# Shaping a nanobody against a plant retrotransposon protein

A leucine partway along a helix, with threonine, alanine and glutamine close by, marks the site considered here. The target is the retrovirus-related Pol polyprotein from transposon TNT 1-94 of Mesangiospermae, possibly just one domain of it, and the binder is a nanobody. All structures and binding outcomes here are computed, not measured.

Target sequence: MTTKFEIQKFDRTNSFTLWQVKMRAVLTQQGLQKALLGKEKMPDSLTAEQKEEIDDKALTAIQLCLSDEVLREVLDEKTAAGLWLKLESLYMTKSLTNKLYLKQGLFILRMAEGTSM

Starting nanobody: DVQLVESGGGLVQAGGSLRVSCAASGRLDWKWTMGWFRQAPGKEREFVAAILWFLDYAYYADSVKGRFTISRDSAKNTVYLQMNSLKPEDTAVYYCAAARRILYDGSPDEDEYDYWGQGTQVTVSS

Predicted complex (target, then binder):
């Protein structure tokens, strides 16, 4: 049995949503999950240096769990929160966006029916 | 800045197990990569295993996968190599190595490691 974490790198062929869940679990196990919300949302009891270290560790851990191909697309992100949001923008499924759009469209149709008729 | 001291080598029968240790004297930052290399007589030094200090993320040479386990103990500032199912071909001097950076390779070149121990002899008898 190896001692390393058993998380498959995200390589576009596996589920981003499932990878995200596992990646968040790894970060939480290491006490790094707060970095995903940004340094400004970390507790005020942490010094600026501690916040930087937590962010750097989280950024590095996420990068290690990406294939080289995916990593190259997001290499310019300098914070864990920035990287996390960029990955979501690139790989979050359109079905979630479509569900939100359909709800908005249904609401608009209700408003139009009420006014036109 | 860091001195590495290996221990735990010795003579063991084929099929047996042995654990070697590497104690680091000095401060290990979270970005450190710790590794094991080995050198058999008349051969070049070869990669065995590496582990990231801050994250339990390990790499192994194909020749040792499933038999060897690298681990670390941050409280003792120590890296271990548990060697199971030993073969005579595993006979070598085992060297601990360290780099003050994250090494992403599955089989890192020894040129990427800046600090080295003096080695510990492991002999596997048939």
């Amino acid at each position: 049995m190896t001692t390393k974490f058993e998380i498959q790198k995200f390589d576009r062929t596996n589920s981003f949503t499932l990878w995200q869940v596992k990646m968040r679990a790894v970060l939480t196990q290491q006490g790094l999950q707060k970095a995903l919300l940004g340094k400004e949302k970390m507790p005020d009891s942490l010094t600026a240096e501690q916040k930087e270290e937590i962010d750097d560790k989280a950024l590095t851990a996420i990068q290690l769990c990406l294939s080289d191909e995916v990593l190259r697309e997001v290499l310019d992100e300098k914070t864990a929160a920035g990287l996390w949001l960029k990955l979501e923008s690139l790989y979050m499924t359109k079905s979630l966006t479509n569900k939100l759009y359909l709800k908005q469209g249904l609401f608009i149709l209700r408003m139009a029916e009420g006014t036109s008729m | 800045d860091v001195q590495l001291v290996e221990s735990g080598g010795g003579l063991v029968q084929a099929g047996g197990s042995l654990r070697v240790s590497c104690a680091a004297s000095g401060r290990l930052d979270w970005k450190w990569t710790m590794g094991w290399f080995r050198q058999a007589p008349g051969k070049e030094r070869e990669f065995v295993a590496a582990i990231l200090w801050f994250l339990d993320y390990a790499y192994y040479a194909d020749s040792v996968k499933g038999r060897f386990t690298i681990s670390r103990d941050s409280a003792k500032n120590t890296v271990y190599l548990q060697m199971n199912s030993l073969k005579p071909e595993d006979t070598a001097v085992y060297y601990c190595a360290a780099a003050r950076r994250i090494l992403y390779d599955g089989s890192p070149d020894e040129d990427e490691y800046d600090y080295w121990g003096q080695g510990t002899q492991v002999t596997v008898s048939s």

Numbering runs sequentially along each chain, not by an antibody scheme. The leucine is target L64, initially met by binder L52 in CDR2 and Y104 in CDR3. Every replacement is in the binder, and each mutant is built from and compared with the working design, the best so far. That role changes hands only when a mutant improves on it.

## 1. W30S+L55M

Is W30S+L55M harmful or helpful to the complex?

Prediction: Very harmful. In the working design, W30 of CDR1 lies against target E53, D56 and K57, while L55 of CDR2 meets target F5, Q30 and A61. The mutant finds no reliable placement. Serine cannot cover a helix as tryptophan does, a plausible cause, though the replacements are not tested apart.

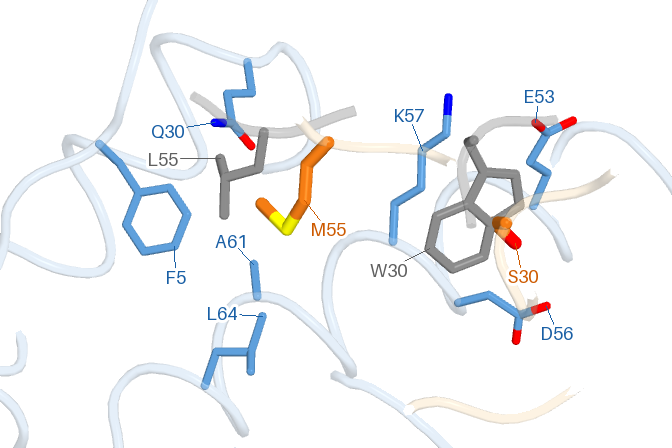
W30S and L55M near target F5, Q30, E53, D56 and K57, with old side chains gray, new ones orange and target residues blue. Here and below, any dashes link polar atoms that lie close in one sampled model; only those that persist from model to model count as bonds in the text.

## 2. I51V+L55V+D56K+A58V

Does I51V+L55V+D56K+A58V undermine what the working design does well?

Prediction: Yes, severely. Binder D56 rests on target T3 and shares a backbone hydrogen bond with target F5, whereas binder I51 and A58 have no lasting contact. Reversing the charge at 56 while shortening L55 may unsettle CDR2, and the mutant's position becomes uncertain.

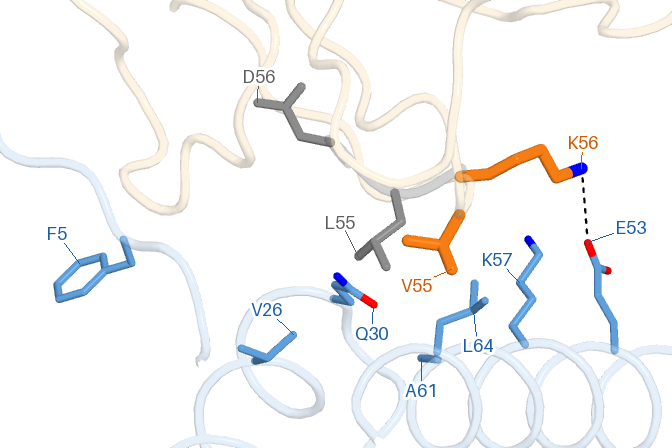
L55V and D56K with target F5, V26, Q30 and A61.

## 3. A58R+I102R

Would A58R+I102R bind more weakly than the working design, or more strongly?

Prediction: Much more weakly, most likely. I102 in CDR3 sits against target T60, and no dependable complex emerges after the change. A long, charged arginine may suit that spot poorly, although the second arginine, at binder 58, could also be responsible.

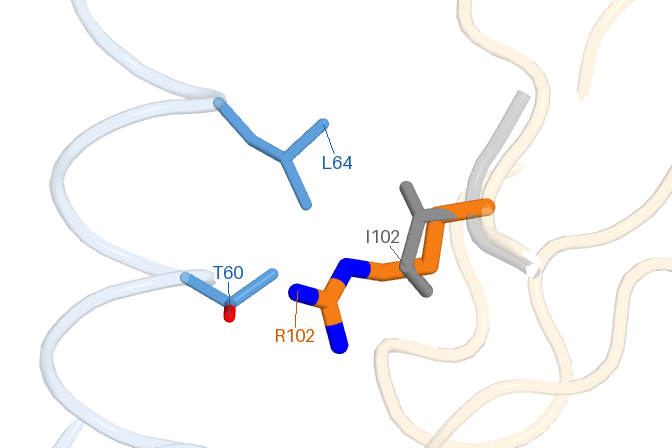
I102R, overlaid on the earlier design's pose, beside target T60 and L64.

## 4. L55I+I102N

Where does L55I+I102N belong: stronger binder, weaker binder or no change?

Prediction: Weaker binder, by far. The mutant has no settled binding mode. Isoleucine keeps binder 55 hydrophobic, but asparagine puts a polar amide where binder I102 meets target T60. Losing that nonpolar contact is a reasonable suspect.

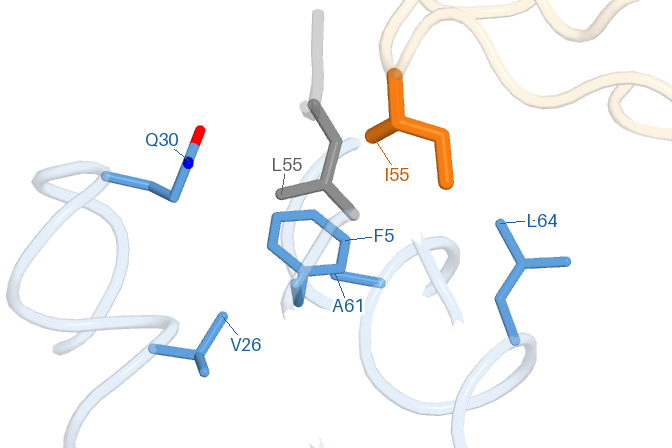
L55I among target F5, V26, Q30 and A61.

## 5. L55V+Y59N

Is the nanobody a worse binder after L55V+Y59N?

Prediction: Yes, far worse. Binder Y59 only grazes target L64, while binder L55 reaches target F5, Q30 and A61. Valine may be too short for that space, or the ring at 59 may support CDR2. With no trustworthy model of the complex, both remain possible.

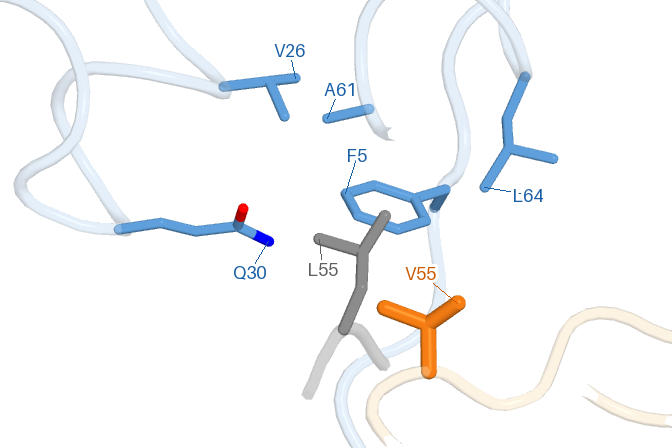
L55V facing target F5, Q30, A61 and L64.

## 6. F54Y+L55Y+Y57D

Is F54Y+L55Y+Y57D worth making?

Prediction: Probably not, as binding falls. Binder F54 lies against target K57 and T60, and binder Y57 brushes target K9 and L64. The replacements add hydroxyls and bulk at 54 and 55 and a charge at 57, perhaps too much polarity for this helix face. The mutant's placement is unresolved.

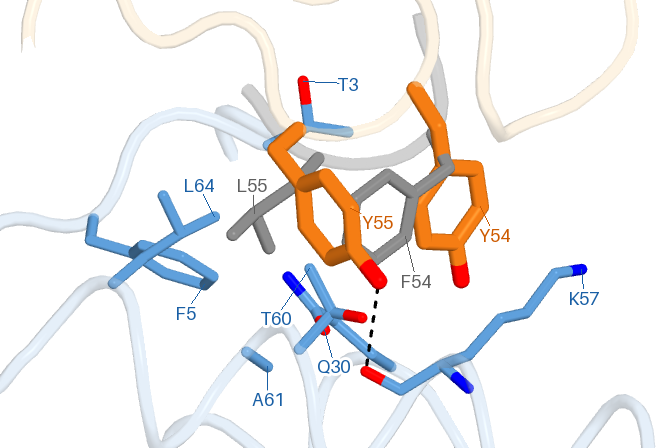
F54Y and L55Y near target Q30, K57, T60 and A61.

## 7. L52V+F54D+Y57G+A58V

Does L52V+F54D+Y57G+A58V help the complex or harm it?

Prediction: It does great harm. CDR2 loses two aromatic rings, including the one against target K57 and T60, and binder 52 shortens beside target L64. No convincing complex forms, which suggests that an aspartate near the target's lysine cannot make up for so much lost nonpolar surface.

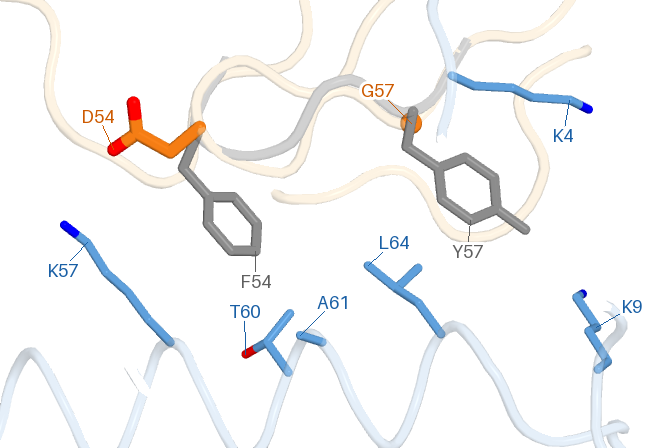
F54D and Y57G, overlaid on the earlier design's pose, with target K9, K57, T60 and L64.

## 8. W32Y+I102V

Does W32Y+I102V erode the working design's hold on the target?

Prediction: Yes, badly. Binder W32 has no regular target contact, and valine merely trims a methyl group from binder 102, next to target T60. Yet the mutant cannot be placed with confidence. The contacts do not explain so large a loss.

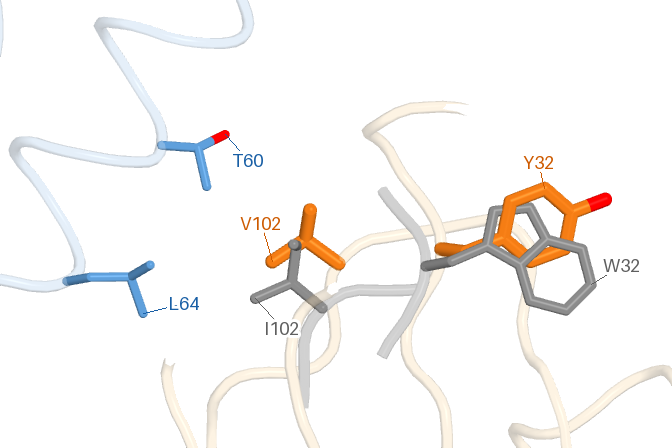
W32Y and I102V, shown with target T60 and L64.

## 9. F54Y+D56A+Y59A+Y104F

Would F54Y+D56A+Y59A+Y104F weaken binding or strengthen it?

Prediction: Weaken it greatly, most likely. Binder 104 keeps a ring suited to target L64, but binder 54 gains a hydroxyl near target K57 and T60, and binder 56 and 59 shrink to alanine. The binding mode becomes unclear, and no single replacement can be blamed.

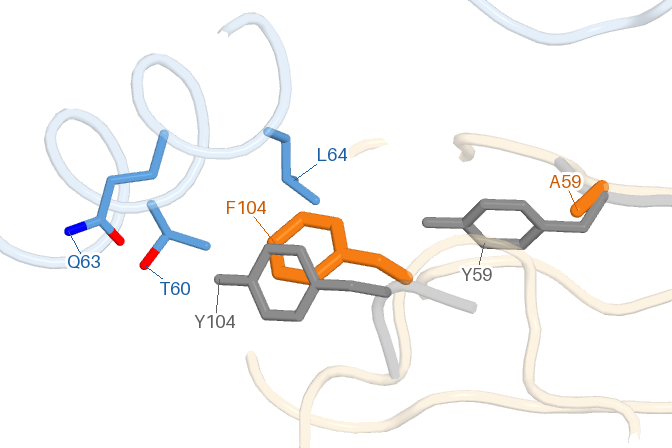
Y104F and Y59A, overlaid on the earlier design's pose, near target T60, Q63 and L64.

## 10. A58T+Y104R

Is A58T+Y104R a stronger binder, a weaker one or unchanged?

Prediction: A stronger binder. Like the tyrosine, R104 lies against target L64, but it adds a hydrogen bond to the backbone of target Q63. Arginine's hydrocarbon stem and hydrogen-donating tip plausibly suit this end of the helix. Binder T58 makes no persistent contact, while binder K31 gains a salt bridge with target D56. Both replacements enter the working design.

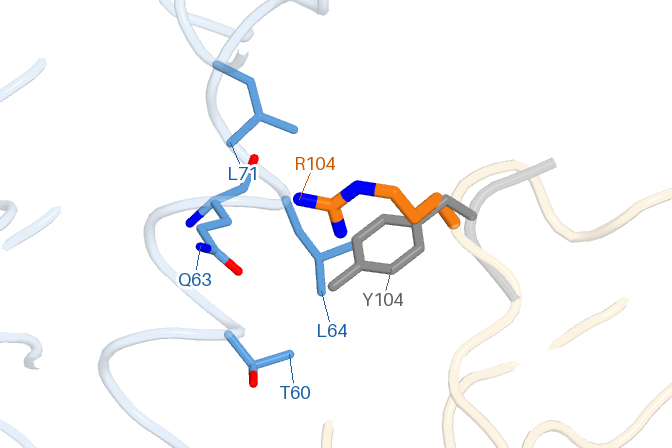
Y104R beside target Q63, L64 and L71.

## 11. R101P+I102V+R104Y

Does R101P+I102V+R104Y leave a worse binder than the working design?

Prediction: Yes, much worse. The mutant has no well-defined position on the target. It gives up the arginine that bonds to target Q63 and trims the side chain at target T60. Proline at binder 101, which has no stable contact, might also distort CDR3.

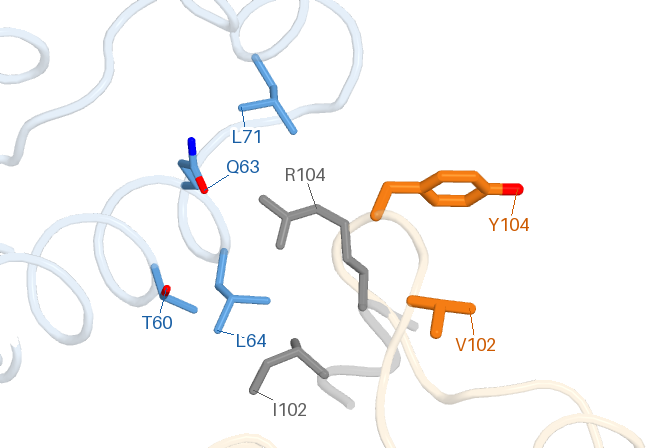
R104Y and I102V, overlaid on the earlier design's pose, with target T60, Q63 and L64.

## 12. L55M+R100P+I102V

Does L55M+R100P+I102V repay the effort?

Prediction: Probably, since binding gains. Binder 55 keeps target Q30 and trades F5 for A61. V102 now meets target L64 as well as T60, although binder L52 loses its hold on L64 and binder K31 its salt bridge. P100 makes no steady contact but may stiffen CDR3 in a shape that suits valine. L55M and I102V both appear in earlier losing mutants, so context seems to matter. All three are kept.

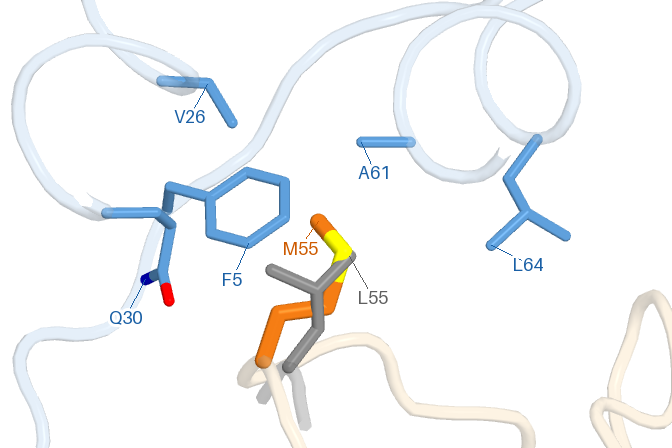
L55M among target F5, V26, Q30 and A61.

## 13. L52I+F54M+D56E+Y57T

Is L52I+F54M+D56E+Y57T good or bad for the complex?

Prediction: Very bad. Binder L52 and D56 now only skim the target, but binder F54 still covers target K57 and T60, and binder Y57 leans on target L64 and hydrogen-bonds to its backbone. Removing both rings is the likelier reason that no credible complex remains.

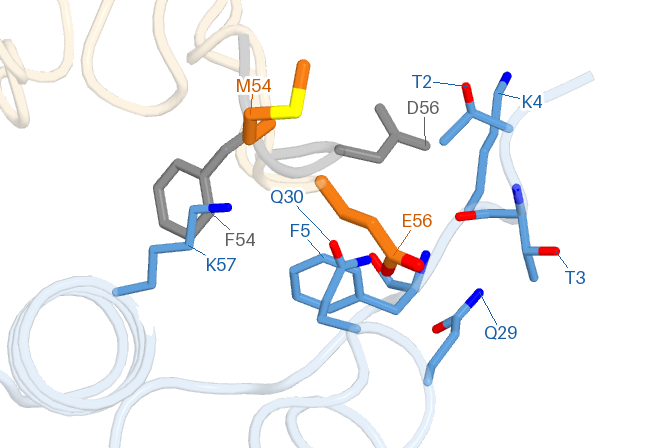
F54M and D56E, overlaid on the earlier design's pose, near target T3, F5, Q30 and K57.

## 14. D29S+Y57F

Does D29S+Y57F undercut the working design?

Prediction: No, it builds on it. Without its hydroxyl, binder 57 loses the hydrogen bond to target L64, but the ring now nestles against target A61, L64 and C65. That nonpolar patch may favor a plain ring over a polar tip. Binder 29 has no sustained contact before or after, so its share is unknown. Both replacements carry forward.

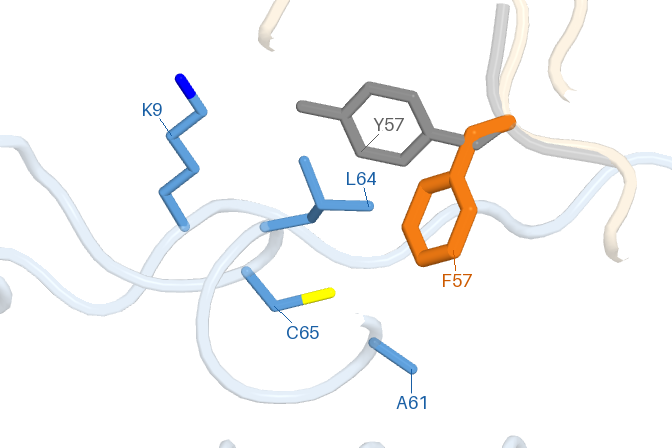
Y57F against target A61, L64 and C65.

## 15. W32Y+M55I+G106P+E112L

Would W32Y+M55I+G106P+E112L bind less tightly or more?

Prediction: More tightly, most likely. Binder 55 retains target Q30 but releases F5 and A61. Binder F57 exchanges target A61 for V26, and binder D105 loses a salt bridge with target K9. Binder Y32, P106 and L112 form no regular target contacts, so the interface does not readily explain the gain; the loops may simply be better shaped. All four join the working design.

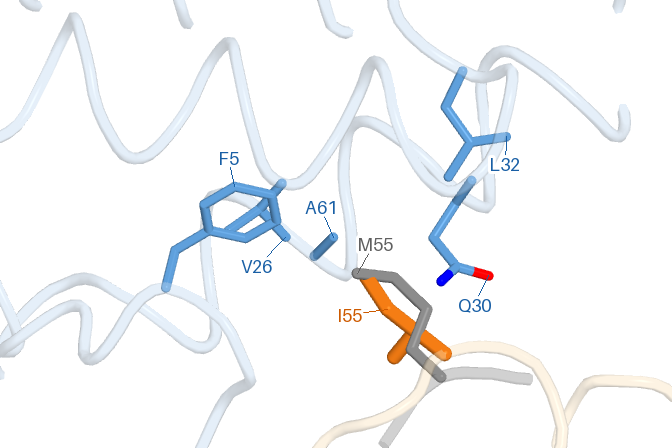
M55I near target F5, V26, Q30 and L32.

## 16. I55Y+R104Y

How should I55Y+R104Y be classed: stronger, weaker or unchanged?

Prediction: Much weaker. By now binder R104 hydrogen-bonds to the backbones of target Q63 and L66, lies along L64 and L71, and forms a salt bridge with D68, despite the like charge of target K9 nearby. Tyrosine keeps only Q63 and L64.

Binder Y55 leaves target Q30 for T60, A61, L64 and a hydrogen bond to K57's backbone. Binder F54 shifts from target T60 and A61 to Q30, and binder L52 regains target L64. The new contacts apparently cannot offset a displaced F54 and the missing arginine.

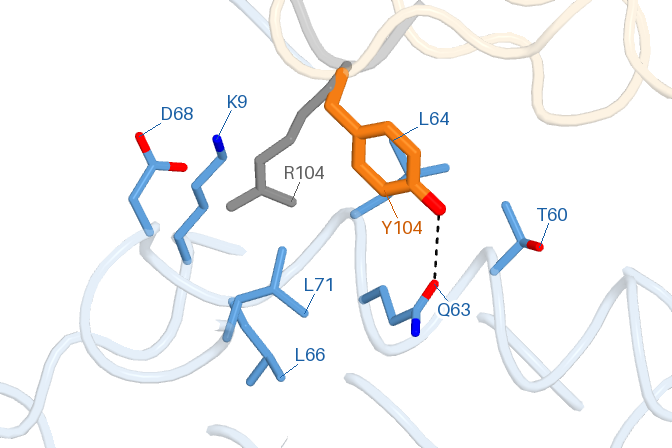
R104Y with target Q63, L64, L66, D68 and L71.

## 17. I55L+T58V+Y59S

Is the binder worse off with I55L+T58V+Y59S?

Prediction: Yes, it binds far worse. Binder 55 still meets target Q30. However, binder T58 hydrogen-bonds to the backbone of target T2 in the working design, while valine, similar in shape but lacking a hydroxyl, only brushes target T3 and K4. Binder 59 moves from target M1 to T3, and binder F57 loses target V26. A looser grip on the target's N-terminus probably outweighs the restored salt bridge between binder D105 and target K9.

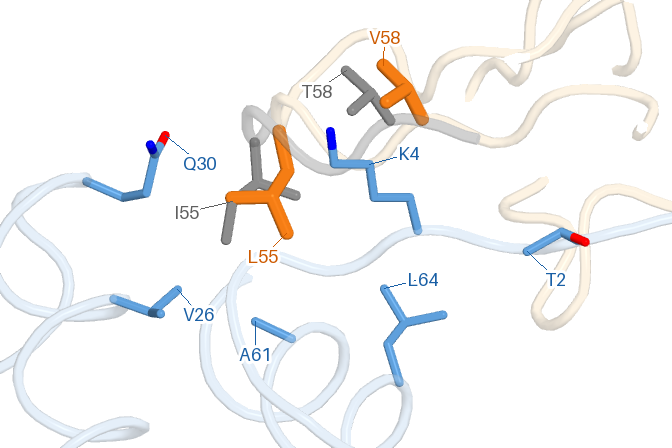
I55L and T58V near target T2, K4, V26 and Q30.

## What does this target want from a binder?

The best design is mutant 15, predicted to bind far better than the starting nanobody, with a confidently modelled interface.

Final sequence: DVQLVESGGGLVQAGGSLRVSCAASGRLSWKYTMGWFRQAPGKEREFVAAILWFIDFTYYADSVKGRFTISRDSAKNTVYLQMNSLKPEDTAVYYCAAAPRVLRDPSPDEDLYDYWGQGTQVTVSS

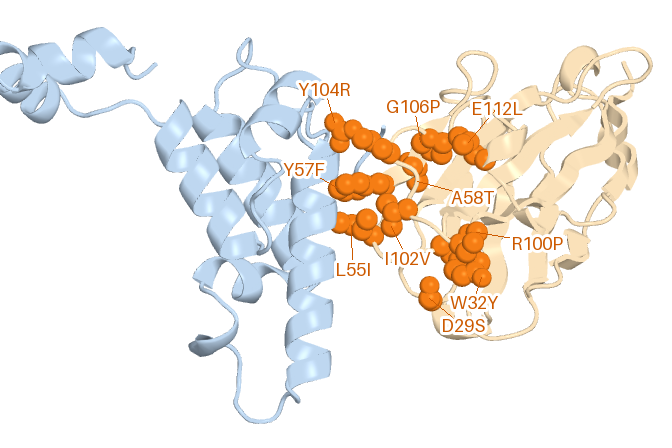
The final complex, with the target pale blue, the binder pale orange and side chains that differ from the start as orange spheres.

The predictions favor aromatic cover along the target helix: binder W30 over target E53, D56, K57 and T60, and binder F54 over target K57, T60 and A61. They also favor phenylalanine at binder 57, against target M1, T3, V26, L64 and C65. Medium-sized, nonaromatic hydrophobic side chains suit binder 55, at target Q30, and a small branched one suits binder 102, at target T60 and L64.

Polar contacts are favored at the edges. Binder T58 bonds to target T2's backbone, with binder Y59 resting on target M1. Binder R104 combines nonpolar contact, backbone hydrogen bonds and a salt bridge to target D68.

The predictions argue against removing the rings at binder 30, 54, 57 or 59, placing tyrosine or valine at 55, making 102 polar, or surrendering R104. Every mutant combines replacements, so these preferences are inferences, and a replacement that fares poorly in one combination can belong in another.